# Mutating an antibody Fv against a HigB toxin

The target is a HigB family toxin from a type II toxin-antitoxin system of Bacteroidota, and the sequence may cover just one domain. The binder is a 220-residue antibody Fv. Every structure and binding call here comes from prediction, not from experiment.

Target sequence: MNNIVSLKTLKEHWQRSGRDDSEEQLKAWYHEAKKATWQNPNEVETQYKNASIVGDNRIVFNICGNKYRLVVKVNYKAQWIFIRFVGTHKEYDKIDVTTI

Starting design: VH: DVQLQESGPSLVKPSQTLSLTCSVTGDSIDLDRWSWIRKFPGNRLEYMGYVTYGGSTHYNPSLKSRISITRDTSKNQYYLDLNSVTTEDTATYYCANLIRFYWGQGTLVTVSA VL: DIVLTQSPATLSVTPGNSVSLSCRASQSIDYNLHWYQQKSHESPRLLIKAASSRMSGIPSRFSGSGSGTDFTLSINSVETEDFGMYFCQQIMSRNRTFGGGTKLEIK

Computed backbone of the complex, before any changes:
Amino acid sequence: MNNIVSLKTLKEHWQRSGRDDSEEQLKAWYHEAKKATWQNPNEVETQYKNASIVGDNRIVFNICGNKYRLVVKVNYKAQWIFIRFVGTHKEYDKIDVTTI
Amino acid sequence: DVQLQESGPSLVKPSQTLSLTCSVTGDSIDLDRWSWIRKFPGNRLEYMGYVTYGGSTHYNPSLKSRISITRDTSKNQYYLDLNSVTTEDTATYYCANLIRFYWGQGTLVTVSA
Amino acid sequence: DIVLTQSPATLSVTPGNSVSLSCRASQSIDYNLHWYQQKSHESPRLLIKAASSRMSGIPSRFSGSGSGTDFTLSINSVETEDFGMYFCQQIMSRNRTFGGGTKLEIK
Repeated sequence: MNNIVSLKTLKEHWQRSGRDDSEEQLKAWYHEAKKATWQNPNEVETQYKNASIVGDNRIVFNICGNKYRLVVKVNYKAQWIFIRFVGTHKEYDKIDVTTI
Repeated sequence: DVQLQESGPSLVKPSQTLSLTCSVTGDSIDLDRWSWIRKFPGNRLEYMGYVTYGGSTHYNPSLKSRISITRDTSKNQYYLDLNSVTTEDTATYYCANLIRFYWGQGTLVTVSA
Repeated sequence: DIVLTQSPATLSVTPGNSVSLSCRASQSIDYNLHWYQQKSHESPRLLIKAASSRMSGIPSRFSGSGSGTDFTLSINSVETEDFGMYFCQQIMSRNRTFGGGTKLEIK
């Protein structure tokens, strides 16, 4: 992908107390997504079989099994990813993934 | 596994409120976005709207003056209220989670005098 | 509202032949389209998500293609178990509208 907005959002998550176990997998995700050339949601799911396609070009990734959720919006034409949410499964249950 | 089951009256009189319950059972899963869909005679599907686990809603604009979707997370139940029904509201009503693609069996509701 | 127009309304086919079902959106929805099958007295079954991703357990004779406004569900060598209703659904907007459906029936 040409750009991911932003690594800072991921850093703020894993720097919170009790969230440092997410750092390694969030960095791995960021590096893999930066290298990727996903042209459609199906290519995302080929690489991340447990990702959820939730509409409005939004994808939900599982981080550290089911412990954390990462919500992104993808502009496939521009090859940009916008990080909309990262948090625990419990925090994720309180949001509307299509508007966050 | 997650199971969804619709329950409520099978017959409702015109001008009354149609009220249905979706009961969710199975493994402890916090699934988000619980939808109601209906299938009319003649096999047309209509998306009615959703409620999130946190209580946020979105409704089909054609229904927004008559519809309410609510939830009780302590009971794992999701509710549909459709006000001021007419015979045109006769349909099979489904609850579903359209992110994980779980569907209830459907319940036929007939609106007739 | 995003309107989905499915054509044809009814498609009669002899088993063994191949068919294509069309779904056209009133505006671009990128890849935000699902295909469902619904047989009599059953709940809808998801066949294809996001235009072309076949669900686990769906036979390979089913395939989806298209993006933007024009989408196709293809069934190669139709089997007797394939008869029933087929619906497209857009997931671009929160009001996840369905198409009017195509009935696939034996010729």

Numbering is sequential along each chain, with no antibody scheme applied. Binder residues are labelled heavy or light.

The heavy chain starts over the target's C-terminal stretch. Heavy R33 forms a salt bridge with target D96, heavy Y50 hydrogen-bonds to target D96 and T98, and heavy Y53 rests against target D93. Heavy I99 sits on target V54, in a strand.

The light chain follows that strand into a loop, with light R96 and light I91 bonding to the backbone of target V54 and D56, and light D30 and light N32 to target N57. It also covers the start of a helix, where light Y31 lies against target N40 and P41 and light K49 pairs with target E45.

Each trial is compared with the parent sequence, the best design up to that point.

## Trial 1

Annotation for the binder: heavy D32->E/heavy T52->N/light S53->F/light M92->F makes its predicted binding far worse.

In the parent, heavy T52 rests on target D96 and light S53 on target N42, while heavy D32 and light M92 only graze the target. The mutant cannot be placed reliably, so there are no new contacts to read. The added bulk may crowd the interface, but no single mutation can be blamed. The parent sequence stays.

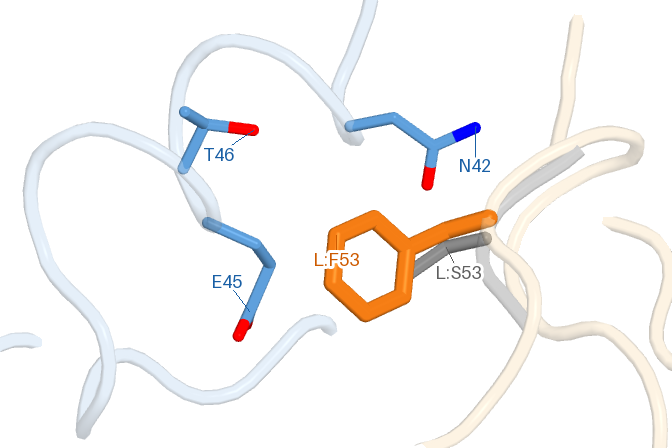
Light S53->F near target N42, E45 and T46, with the old side chain in gray, the new one in orange and target residues in blue. The close-ups each come from a single predicted structure, whose polar contacts are dashed; some don't hold up in repeat predictions, and the text doesn't count them.

## Trial 2

Scoring light S52->V gives a predicted verdict of neutral.

This CDR-L2 serine hydrogen-bonds to target N42. Valine has no hydroxyl and simply leans on the asparagine, while neighbouring light S53 picks up a hydrogen bond to it. That handover may explain why so little changes. The mutation is not kept.

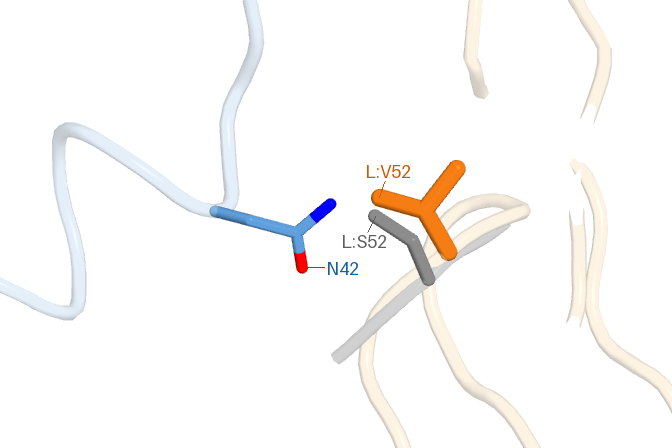
Light S52->V beside target N42.

## Trial 3

With heavy D32->P in place, the target is predicted to be engaged better than by the parent sequence.

The CDR-H1 aspartate only brushes target I95 and V97, nonpolar neighbours with little to offer a charge. Proline settles against the ring of target Y92. Heavy D30 trades its contact with target H89 for a salt bridge to target R69, and light R94 leaves target T98. A nonpolar ring that also stiffens the loop plausibly suits this spot. The mutant becomes the parent sequence.

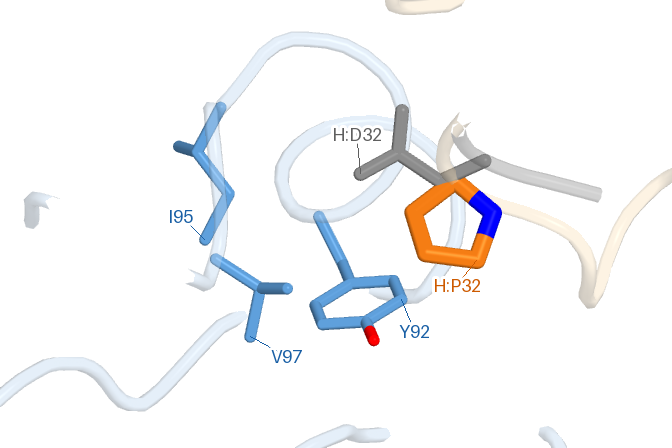
Heavy D32->P with target Y92, I95 and V97.

## Trial 4

Light Y31->F makes the binder bind better, by the prediction.

The CDR-L1 tyrosine lies against target N40 and P41. Phenylalanine keeps both and also reaches target Q39 and Y76. The only chemical difference is the hydroxyl, so the plain ring may fit more snugly here. The mutation is carried forward.

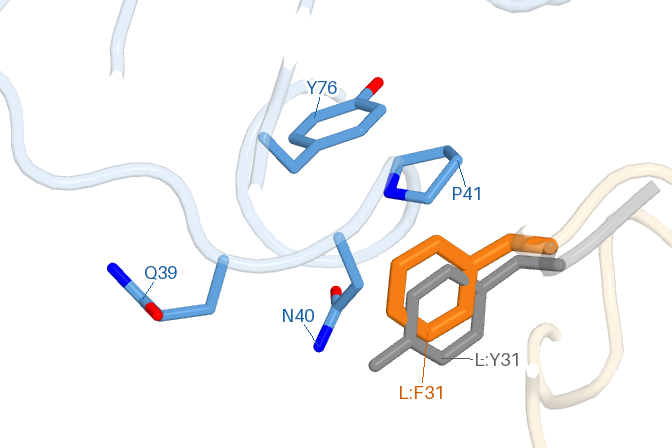
Light Y31->F among target Q39, N40, P41 and Y76.

## Trial 5

Next scored is heavy Y53->R/heavy S56->R/light S53->G, and the verdict is a predicted gain.

Both arginines are in CDR-H2, facing an acidic stretch. Heavy R53 forms a salt bridge with target D93, where tyrosine merely rested. Heavy R56 replaces a serine that had no lasting contact, bonding to the backbone of target K94 and lying along target D96. Light G53 gives up the serine's hydrogen bond to target N42.

Elsewhere, heavy G54 gains a backbone bond with target D93, light K49 gains one with target N42, and heavy I29 meets target H89. Heavy D30 no longer sits close to the like charge of target D93, and light F31 slips off target Y76. Charge matching is a likely explanation, though no mutation is tested alone. All three enter the parent sequence.

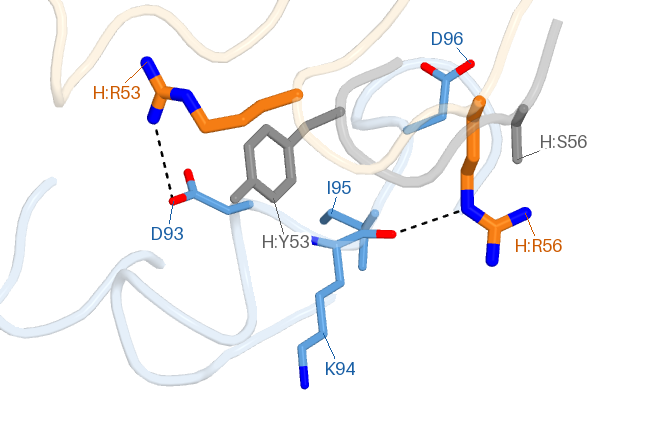
Heavy S56->R and heavy Y53->R along target D93, K94, I95 and D96.

## Trial 6

With heavy I29->K/heavy H58->G/light F31->Y in place, modelled engagement is about as good as with the parent sequence.

Heavy I29 touched target H89, whereas the lysine only skims target D93. Heavy position 58 has no stable contact either way, and light Y31 covers target N40 and P41 just as phenylalanine does. Heavy R33 loses its salt bridge to target D96 and leans on target T98.

Restoring tyrosine shows no net cost here. Either the other mutations offset it, or phenylalanine's advantage depends on its surroundings. The parent is unchanged.

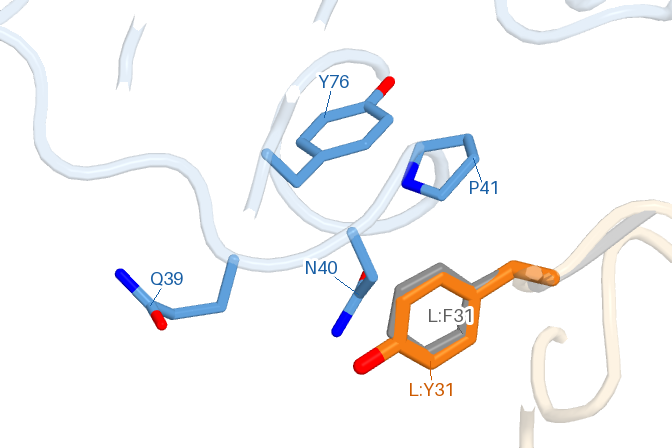
Light F31->Y with target Q39, N40, P41 and Y76.

## Trial 7

Annotation for the binder: heavy D30->H leaves its predicted binding about the same.

The aspartate's salt bridge with target R69 gives way to histidine contacts with target N66 and H89. The exchange appears roughly even, suggesting that this CDR-H1 position does not need that ion pair. Aspartate stays.

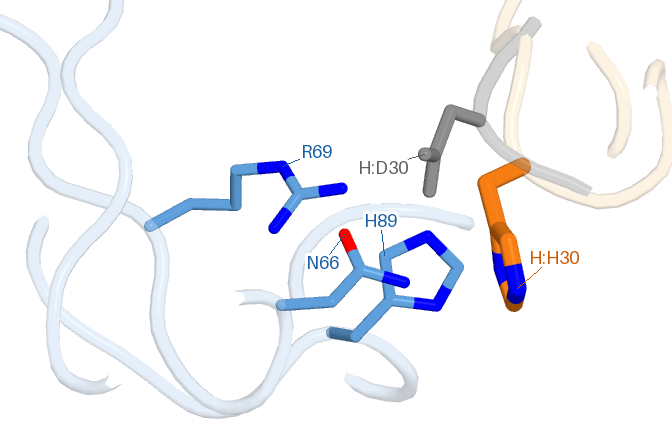
Heavy D30->H near target N66, R69 and H89.

## Trial 8

Light M92->Q is scored, and the computed verdict is neutral.

Methionine and glutamine both make only glancing contact with target D56 from CDR-L3, so the new amide finds no firm partner. Light N32 loses a hydrogen bond to the backbone of target D56, at no evident overall cost. The parent sequence is retained.

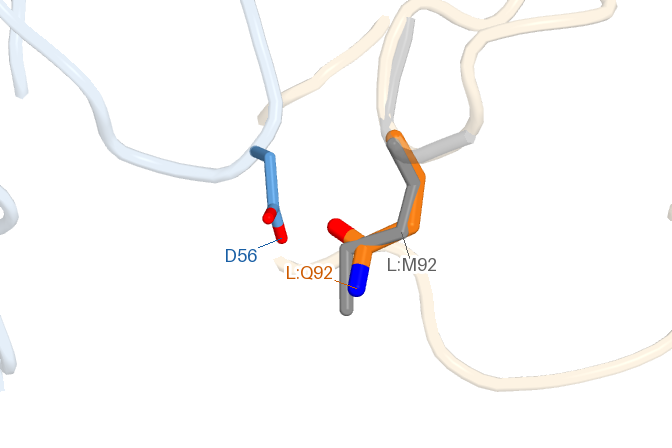
Light M92->Q beside target D56.

## Trial 9

With heavy R33->L/heavy H58->G/heavy R100->K/light M92->Q in place, predicted engagement is better than with the parent sequence.

Heavy position 33 gives up a salt bridge to target D96 and a hydrogen bond to target T98, and the leucine presses against that threonine instead. In CDR-H3, heavy K100 lacks the arginine's hydrogen bond to target S52. Heavy G58, like the histidine, stays clear of the target. This time light Q92 does hydrogen-bond to target D56.

CDR-H1 also rearranges. Heavy P32 moves from target Y92 to V97, heavy I29 leaves target H89, and heavy D30 bonds to that histidine while coming close to the negative charge of target D93.

Light M92->Q was neutral alone and heavy H58->G was part of a neutral set. That hints at the other two mutations, or at the combination, without isolating a cause. All four are carried forward.

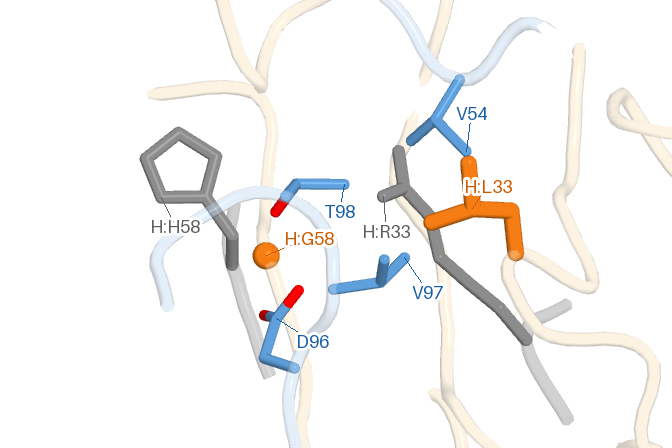
Heavy R33->L and heavy H58->G with target V54, D96, V97 and T98.

## Trial 10

Heavy L33->A makes the binder bind worse in the model.

Leucine reaches target T98, but alanine is too short to hold any contact. Heavy R53, heavy R56 and light N32 also lose close contact with target D93, I95 and G55, respectively. New contacts from heavy P32 to target Y92 and from heavy K100 to target S52 do not compensate. Leucine seems to fill space that supports the surrounding interface, though this comparison does not show that it beats the original arginine. Heavy L33 stays.

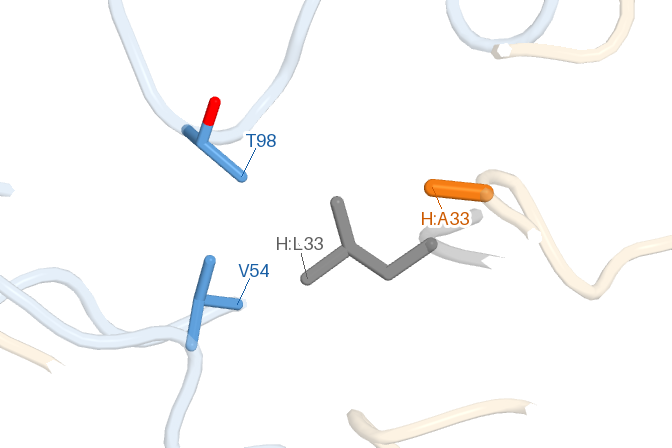
Heavy L33->A near target V54 and T98.

## Trial 11

Scoring heavy I99->F/light D30->Q/light A50->L returns a large predicted loss.

Heavy F99 spreads from the isoleucine's contact, target V54, to target S52, V60 and V97. Light Q30 keeps the hydrogen bond to target N57. Light L50 keeps the alanine's contact with target P41 and its backbone bond to target N42, and extends to target I53. Meanwhile, light K49 loses target I53 and light N32 loses its bond to the backbone of target D56.

The mutated side chains touch more of the target, so their contacts do not account for the result. Crowding by the larger residues is one possibility. None is kept.

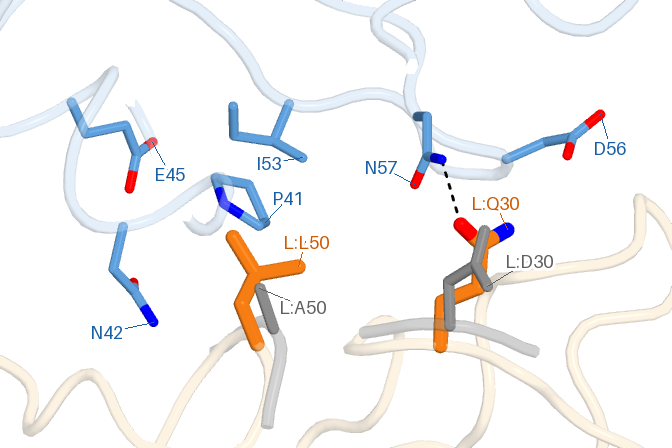
Light A50->L and light D30->Q with target P41, N42, E45, I53, D56 and N57.

## Trial 12

With light R94->K in place, the target is expected to be engaged about as well as by the parent sequence.

Either CDR-L3 residue forms a salt bridge with target D96 and rests on target T99, so a long, positive side chain seems sufficient. Heavy P32 regains target Y92, while light Q92 loses its hydrogen bond to target D56. Arginine is retained.

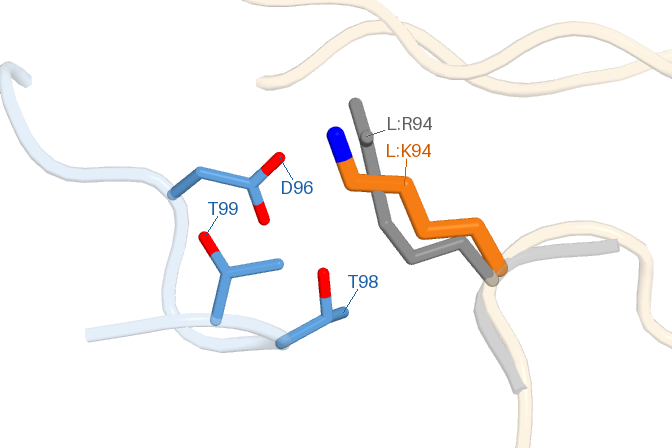
Light R94->K with target D96, T98 and T99.

## Trial 13

Annotation for the binder: heavy I99->Q/light A50->L/light R94->L makes predicted binding far worse.

Polar heavy Q99 only grazes target I53 and V54, losing the isoleucine's nonpolar fit. Light L94 lies against target T98 and T99 but cannot form the salt bridge to target D96. Light L50 again adds target I53 to the alanine's contacts. Heavy Y50 loosens from target D96, and heavy D30 moves away from target H89 and D93.

The lost ion pair and weaker nonpolar contact are plausible causes. As in trial 11, light A50->L comes with a mutation at heavy I99, so their effects cannot be separated. The parent sequence stands.

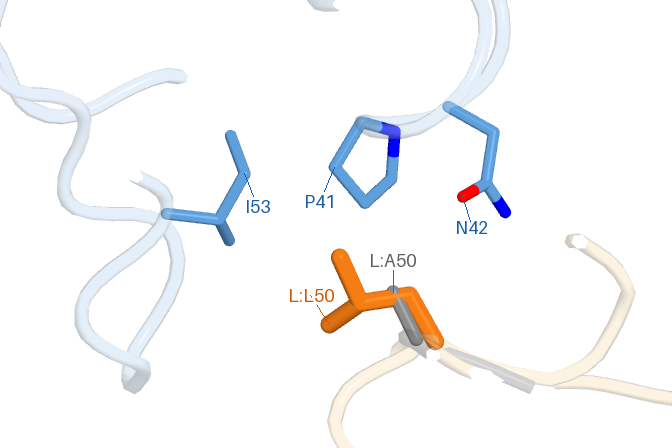
Light A50->L near target P41, N42 and I53.

## Trial 14

The set heavy P32->F/heavy L33->Q/light N32->H/light R96->L is scored, and the computed verdict is a large loss.

Heavy F32 keeps target V97 and adds Y92, but heavy Q33 has almost none of the leucine's contact with target T98. Light H32 still lies along target G55 to N57 and bonds to the backbone of N57, yet lacks the asparagine's bonds to the D56 backbone and N57 side chain. Light L96 cannot replace the arginine's hydrogen bond to the backbone of target V54.

Heavy I99 also comes off target V54, and heavy D30 leaves target H89. New contacts from heavy I29 and heavy K100 do not make up for this. The hold on the strand and loop appears weakened, though no one mutation is singled out. The set is dropped.

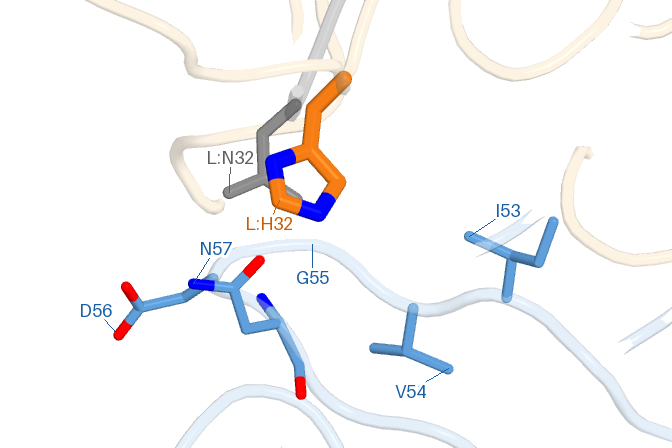
Light N32->H along target I53, V54, G55, D56 and N57.

## Trial 15

With light N32->V in place, the target is engaged worse than by the parent sequence, according to the prediction.

The CDR-L1 asparagine sits on target G55 and hydrogen-bonds to the backbone of target D56 and N57 and to the N57 side chain. Valine can make none of those bonds and only brushes target I53 and N57. The backbone bond with target D56 shifts from light I91 to light Q92, which loses its other hydrogen bond to that residue. Heavy P32 and heavy L33 gain contacts with target Y92 and V97, but not enough to compensate. This loop appears to need a compact polar partner, and asparagine stays.

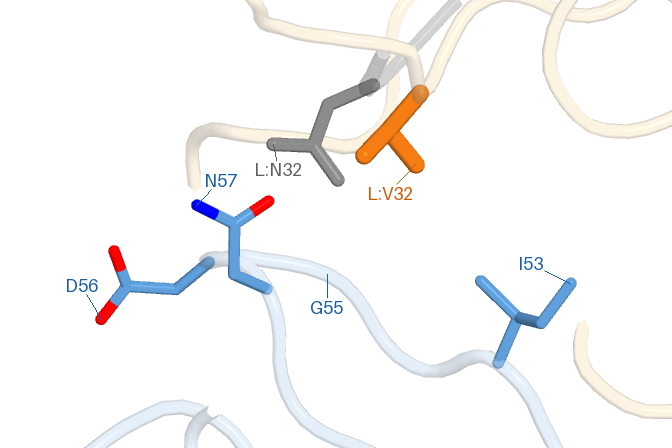
Light N32->V with target I53, G55, D56 and N57.

## The final design

The best design comes from trial 9. It carries heavy D32->P/R33->L/Y53->R/S56->R/H58->G/R100->K and light Y31->F/S53->G/M92->Q. It is predicted to bind far better than the starting design, and its interface is modelled with confidence.

Final sequence: VH: DVQLQESGPSLVKPSQTLSLTCSVTGDSIDLPLWSWIRKFPGNRLEYMGYVTRGGRTGYNPSLKSRISITRDTSKNQYYLDLNSVTTEDTATYYCANLIKFYWGQGTLVTVSA VL: DIVLTQSPATLSVTPGNSVSLSCRASQSIDFNLHWYQQKSHESPRLLIKAASGRMSGIPSRFSGSGSGTDFTLSINSVETEDFGMYFCQQIQSRNRTFGGGTKLEIK

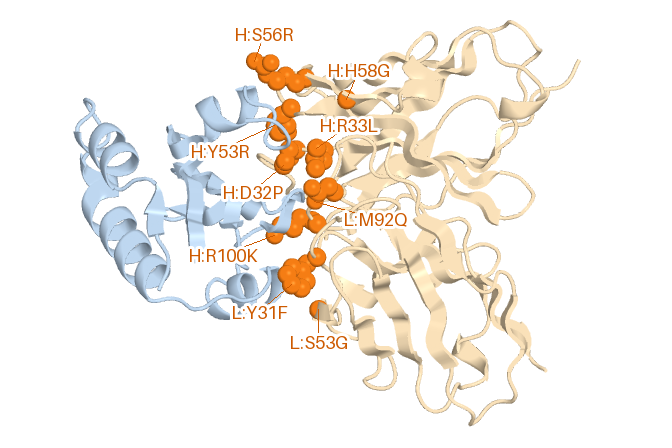
The whole final complex, with the target in pale blue, the binder in pale orange and side chains that differ from the start as orange spheres.

## What the predictions favor for this target

Around target D93 and D96, the predictions favor positive charge. Heavy R53 and heavy R56 serve this stretch, though they arrived together, and light position 94 accepts arginine or lysine. Heavy Y50 bonds to target D96 and T98 in both the starting and final designs.

Near target Y92, V97 and T98, they favor moderate nonpolar side chains. Proline outperforms aspartate at heavy 32, and leucine outperforms alanine at heavy 33.

Along target V54 to N57, they favor hydrogen bonding, much of it to the backbone. Light N32 has the most direct support, with light I91 and light R96 bonding alongside it and heavy I99 covering target V54.

By target N40 and P41, they favor an aromatic ring at light 31, with phenylalanine ahead of tyrosine in the one isolated comparison. Light K49 supplies the countercharge for target E45. Heavy 30, light 52 and light 92 each tolerate the substitution tried alone.

The clearest things to avoid are shrinking heavy L33 to alanine and replacing light N32 with valine. Replacing heavy I99, enlarging light A50 and removing the charge from light R94 or light R96 also look risky, although each appears only within a set of mutations predicted to bind far worse.